The starting design was a 71-residue minibinder that laid two helices against a helical face of its target, a PadR family transcriptional regulator from a Candidatus Bathyarchaeota archaeon. All structures and binding effects described here were predicted, and none was measured.

The target sequence was: MAPNAKETLLEIERRFINSFLDILILLTLYSQGGELGGYDIIKHLQADYGFLVSPGTVYSCLYYMERDGLLRGAQHGKKRVYFLTEEGTKTARIILEARDKFINFISMTLHKSCNVNLLSPQLSIPFSSRESLPDA

The starting binder sequence was: QFLFFNSKPFRRIRRRFRKVFKDILEALNAEDLDRPDRDDDDDDDDDDEERRYQFAQAILRRLIEKIFRRR

The binder's first helix ran across target Phe16, Phe20 and Phe102, while its second reached from target Leu9 to Leu27 and Arg99. Salt bridges bordered this hydrophobic patch. Each design was compared with the parent sequence, the best found up to that point.

With Ile13Leu/Asn29Arg/Asp46Glu, computed binding went up. In the first helix, Leu13 kept isoleucine's contacts with target Ile23, Ile95 and Phe102 and added Phe20, perhaps because it branches farther from the backbone. Arg29 made no lasting contact, and Glu46 only grazed target Lys112. All three changes were kept, their individual effects unknown.

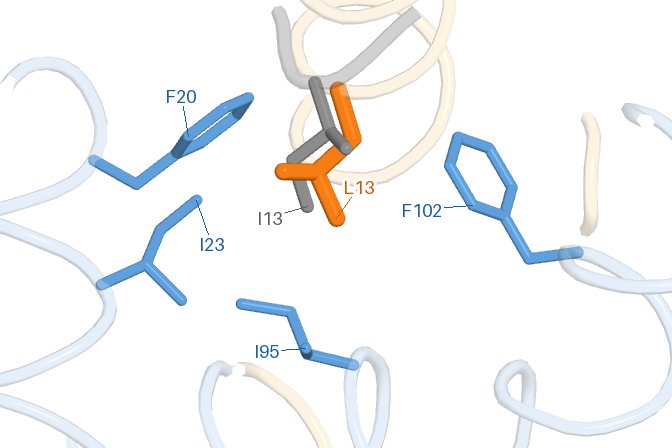
Ile13Leu is shown with target Phe20, Ile23, Ile95 and Phe102, with the old side chain gray, the new one orange and the target blue. The close-ups each come from a single predicted structure, whose polar contacts are dashed; the discussion ignores those that don't recur across predictions.

Arg16Val/Phe21Tyr, both in the first helix, was disfavored by the calculation and dropped. Arg16 had lain against target Phe20, hydrogen-bonded to the Ser19 backbone and formed a salt bridge with Asp22; Phe21 had touched target Leu110. The variant could not be placed reliably, possibly because valine's side chain can form neither polar link.

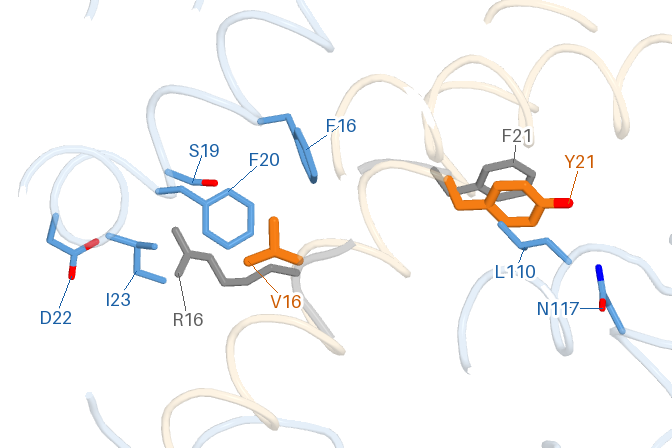
Arg16Val/Phe21Tyr is shown with target Ser19, Phe20, Asp22 and Leu110.

The calculation favored Leu3Phe/Ala27Arg/Ile67Leu, which became the parent sequence. The binder repositioned, and Leu67 in the second helix added target Phe16 and Ile23 to its existing neighbors, Phe20 and Leu24. Arg27 still touched target Ile12 but approached the like-charged Arg15, while Phe3 stayed clear. Fuller hydrophobic packing may have outweighed a lost salt bridge between binder Arg62 and target Glu13.

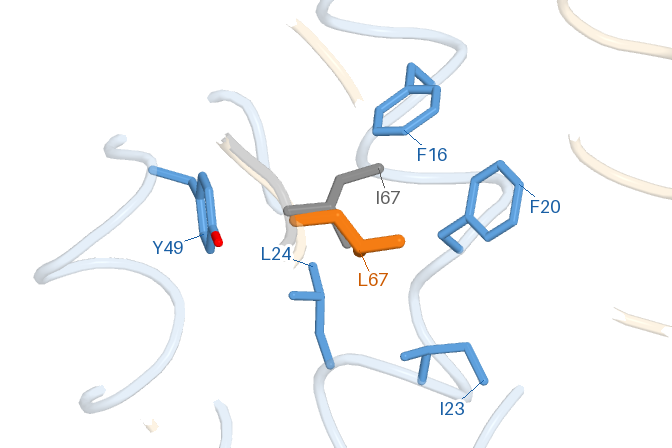
Ile67Leu is shown with target Phe16, Phe20, Ile23 and Leu24, the old binder overlaid on the new pose.

Computed binding went down with Phe17Leu/Asp44Trp/Arg61Phe, and the parent sequence stayed. Phe17 in the first helix had spanned target Phe16, Phe20 and Phe102, whereas leucine reached only Phe20. In the second helix, Phe61 traded a hydrogen bond to target Ser107 for contact with Ile103, and Trp44 found no partner. Losing either the aromatic packing or the hydrogen bond could have mattered.

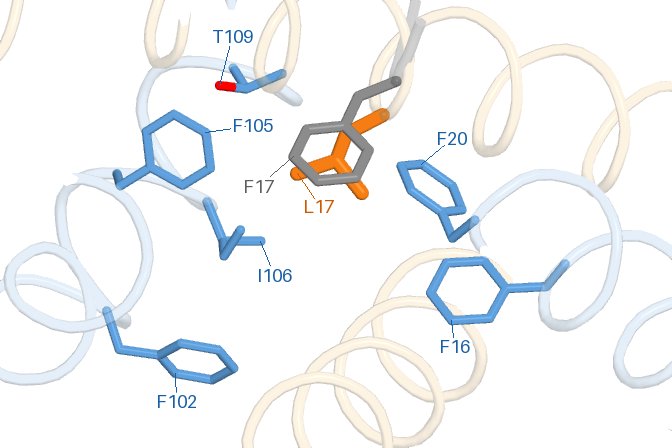
Phe17Leu is shown with target Phe16, Phe20 and Phe102.

Ile59Arg/Leu63Phe/Leu67Ile was strongly disfavored and discarded. No dependable arrangement emerged for this altered second helix. Ile59 had touched target Leu9, and Leu63 had rested against target Glu13 and Phe16. Since earlier designs accommodated Ile67, the charge at 59 or the bulk at 63 seemed the likelier problem.

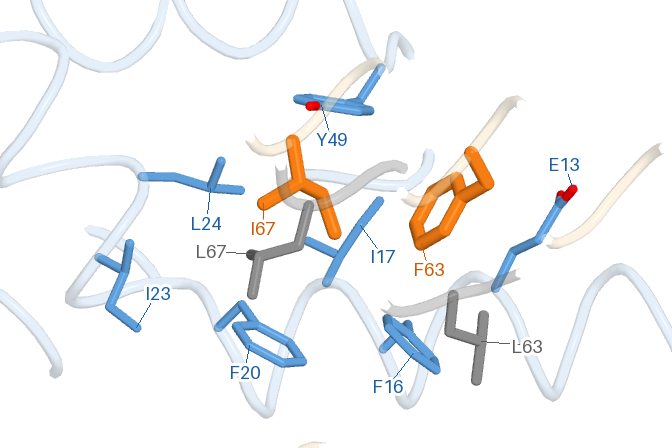
Leu67Ile/Leu63Phe is shown with target Glu13, Phe16, Phe20 and Leu24.

Arg27Glu/Arg70Asp left computed binding essentially unchanged and was not adopted. Glu27 kept contact with target Ile12 and removed the like-charge pairing with Arg15, but Asp70 in the tail created another with target Asp48. The effects may have cancelled, or both may have been small.

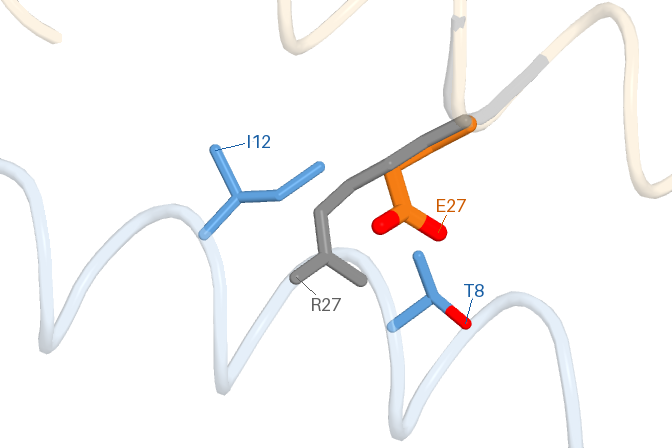
Arg27Glu is shown with target Thr8 and Ile12, the old binder overlaid on the new pose.

With Arg16Leu/Phe55Tyr, computed binding went down sharply, so neither change was kept. The model found no convincing placement. Phe55 in the second helix had lacked a stable contact, which pointed toward position 16, where leucine could not replace arginine's links to target Ser19 and Asp22.

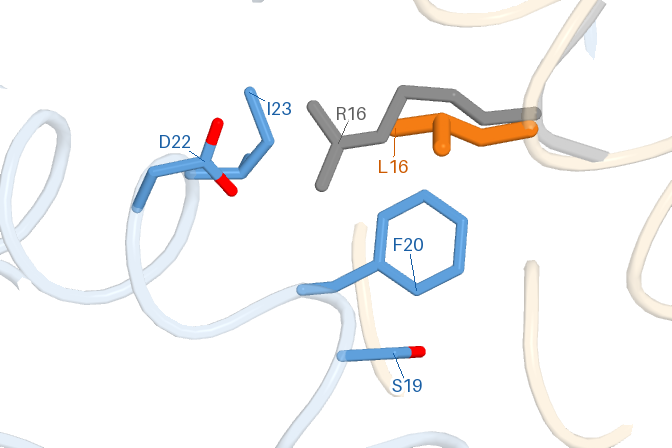
Arg16Leu is shown with target Ser19, Phe20 and Asp22, the variant overlaid on the earlier pose.

The calculation heavily disfavored Leu13Arg/Arg14Ala/Leu63Tyr, and it was set aside. Its position on the target was uncertain. Arginine at 13 would put a charge among the hydrophobic target residues that had surrounded leucine, and tyrosine at 63 might crowd target Phe16. Arg14 had only brushed target Phe102.

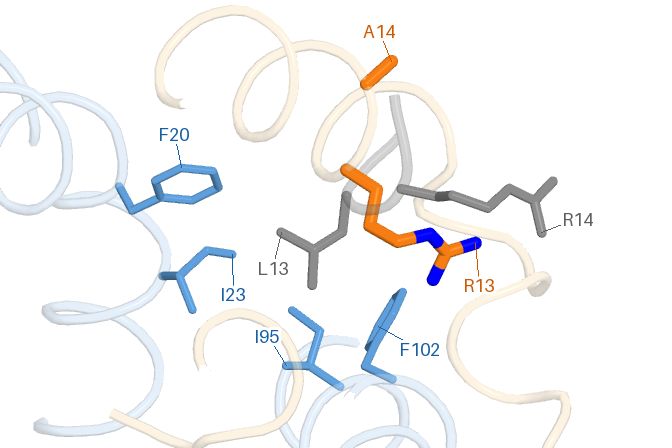
Leu13Arg/Arg14Ala is shown with target Phe20, Ile23, Ile95 and Phe102, the variant overlaid on the earlier pose.

Phe5Asp/Tyr53Arg was favored and carried forward. In the opening loop, Phe5 had leaned on target Lys101, which aspartate only skimmed, though their charges are complementary. Neither residue at 53 held a contact. As the binder resettled, Phe68 gained target Leu96 and Phe4 lost target Ile94. These contacts did not clearly explain the result.

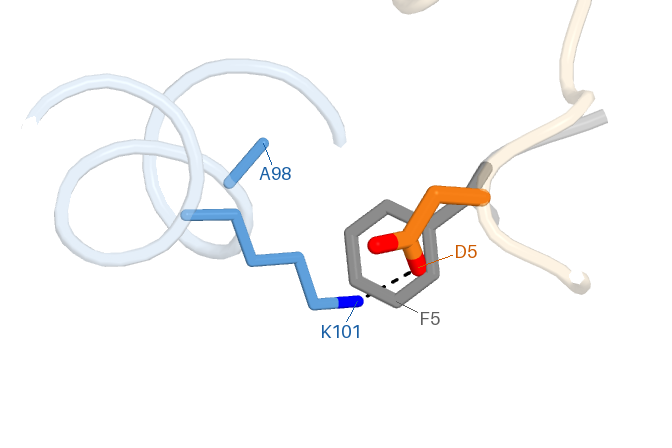
Phe5Asp is shown with target Ala98 and Lys101.

For Phe10Glu/Phe68Leu, computed binding went up, giving a new parent sequence. Glu10 in the first helix kept contact with target Ala98 and Phe102, added Ile94 and formed a salt bridge with Lys101. Leu68, ending the second helix, gave up target Leu27, Ile95 and Leu96 but retained Arg99 and Phe102 and made a backbone hydrogen bond with Arg99. Binder Arg69 also paired with target Asp48, so the new polar links may have compensated for the lost rings.

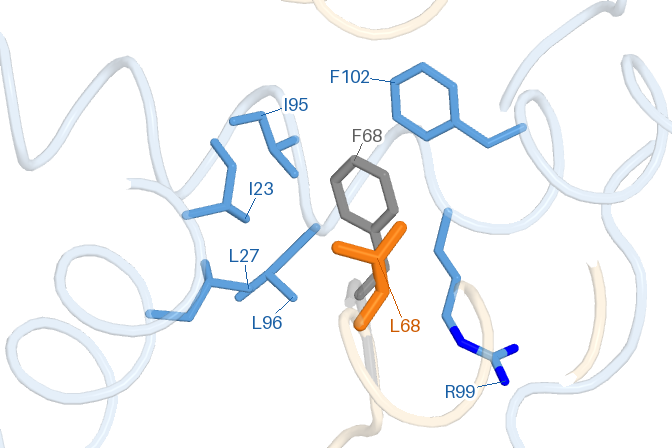
Phe68Leu is shown with target Leu27, Ile95, Leu96, Arg99 and Phe102.

Phe2Pro/Arg70Leu was disfavored and not retained. Position 2 remained off the interface, while Leu70 replaced a glancing contact with target Arg99 by packing against Leu27. However, the binder moved, separating its Ile59 from target Ile12 and its Glu65 from target Ile103, and breaking Lys66's hydrogen bond to the target's Asp48 backbone. The new contact apparently did not repay these losses.

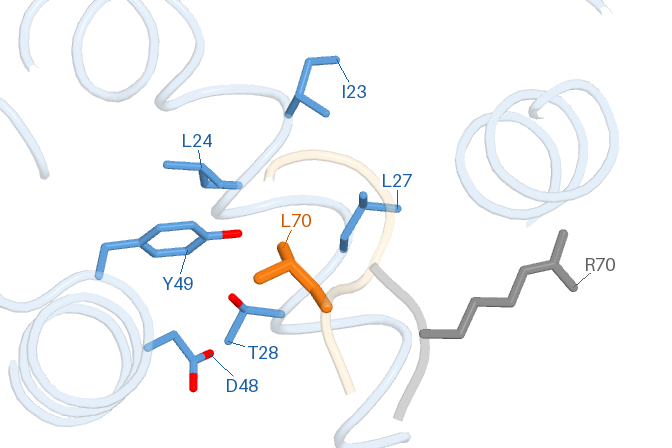
Arg70Leu is shown with target Leu27 and Asp48, the old binder overlaid on the new pose.

Computed binding went down steeply with Arg16Lys/Arg69Lys, leaving the parent sequence in place. Lys16 preserved the links to target Ser19, Phe20 and Asp22, but Lys69 lost the salt bridge to target Asp48. Binder Glu10, Leu13 and Arg14 also slipped away from target Phe102, Ile95 and Phe105, respectively. Charge alone seemed insufficient at one or both sites; arginine's longer reach and broad, flat tip may have mattered.

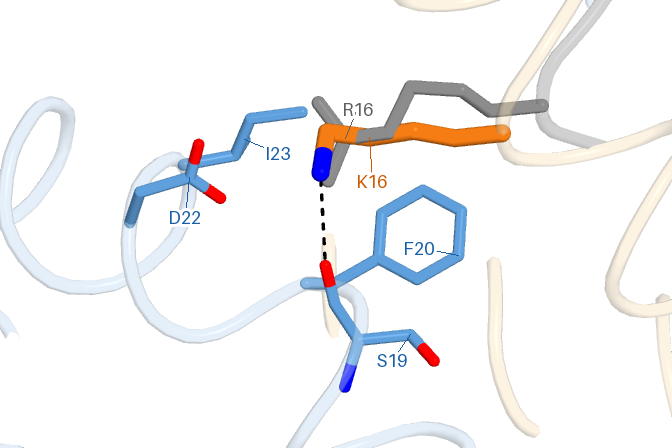
Arg16Lys is shown with target Ser19, Phe20, Asp22 and Ile23.

Ser7Ala/Arg18Gln/Glu31Lys was strongly disfavored and left behind. Position 7 in the opening loop touched nothing consistently. In the first helix, Gln18 lost arginine's faint contacts with target Phe105, Thr109 and Leu110, while Lys31 settled against target Asn4. Binder Gln57 lost target Ile106, and Lys66 again lost its hydrogen bond. These modest differences did not readily explain so large a drop.

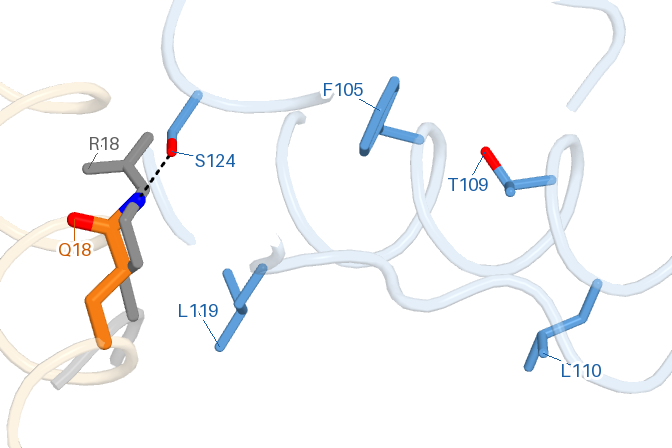
Arg18Gln is shown with target Phe105, Thr109 and Leu110.

The calculation came out firmly against Arg16Trp/Arg27Ser, which was also dropped. No trustworthy complex was predicted. Tryptophan could not form the salt bridge with target Asp22, and serine removed the long side chain that had lain along target Arg15. Because position 27 had accommodated alanine and glutamate, position 16 was the stronger suspect.

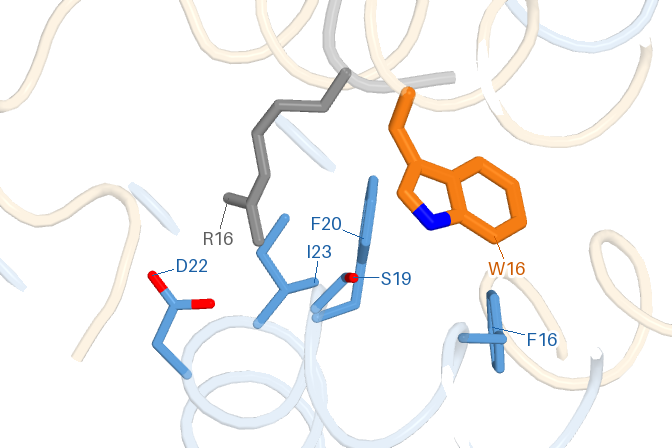
Arg16Trp is shown with target Ser19, Phe20 and Asp22.

With Phe17Val/Val20Met, computed binding went down markedly, and the parent sequence stood. The binder had no well-defined position. Both original residues had met target Phe16 and Phe20, so shrinking one and lengthening the other plausibly spoiled the first helix's fit against those rings.

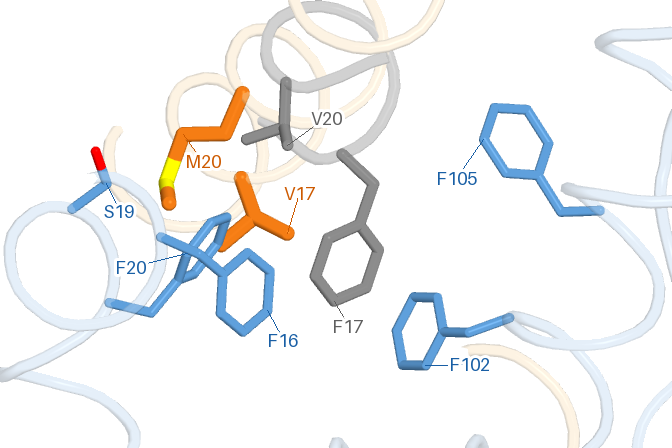
Phe17Val/Val20Met is shown with target Phe16, Phe20 and Phe102, the variant overlaid on the earlier pose.

Arg14Asn/Leu67Asp was heavily disfavored and rejected. The model could not settle on a binding mode. Arg14 had by now been resting on target Phe105, and Leu67 sat among target Phe16, Phe20, Ile23 and Leu24. Burying a carboxylate in that oily pocket would probably be costly.

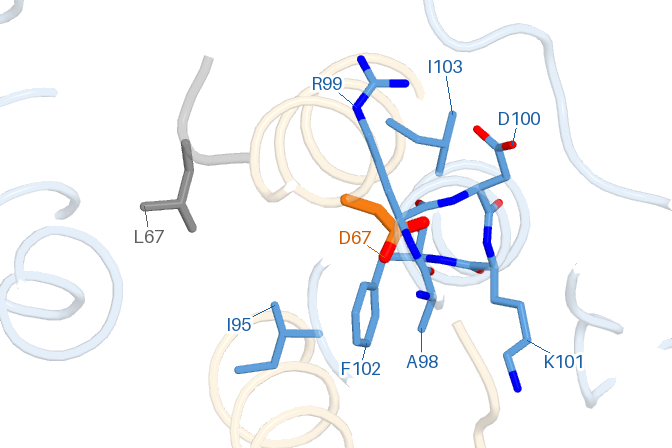
Leu67Asp is shown with target Ile95, Arg99 and Phe102, the variant overlaid on the earlier pose.

For Arg14Lys/Leu68Gln, computed binding went down a long way, and neither change survived. Placement was again unreliable. Glutamine brought a polar amide where leucine and phenylalanine had both lain against target Phe102, though lysine may also have disturbed the contact with target Phe105.

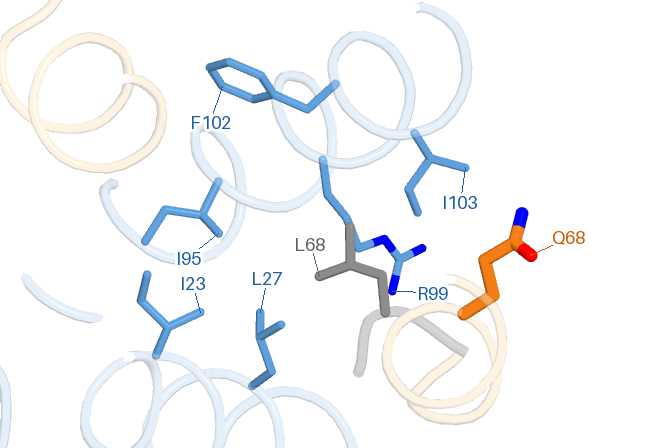
Leu68Gln is shown with target Arg99 and Phe102.

The best design overall carried Leu3Phe/Phe5Asp/Phe10Glu/Ile13Leu/Ala27Arg/Asn29Arg/Asp46Glu/Tyr53Arg/Ile67Leu/Phe68Leu. Its computed binding was far above that of the starting design, and its interface was predicted with confidence.

Its sequence was: QFFFDNSKPERRLRRRFRKVFKDILERLRAEDLDRPDRDDDDDDDEDDEERRRQFAQAILRRLIEKLLRRR

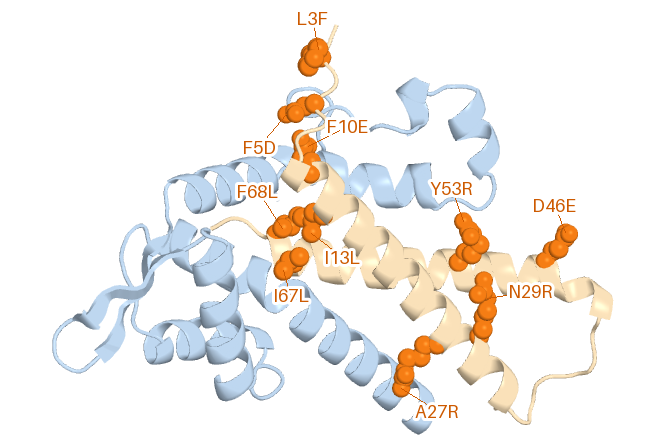
The final complex is shown with the target pale blue, the binder pale orange and the changed side chains as orange spheres.

Because changes always came in groups, the preferences at single positions remained inferences. The predictions favored covering target Phe16, Phe20, Ile23 and Phe102 with closely fitting hydrophobic side chains: leucine at binder positions 13, 63, 67 and 68, phenylalanine at 17 and valine at 20, with Ile59 reaching target Leu9 and Ile12.

Around that core, they favored binder Glu10 opposite target Lys101, Arg69 opposite target Asp48, Arg14 against target Phe105 and especially Arg16 beside target Ser19 and Asp22, since every design replacing it was disfavored. The calculations argued against charged or polar side chains at 13, 59, 67 and 68, aromatic bulk at 63, a smaller residue at 17, and assuming that lysine could stand in for arginine.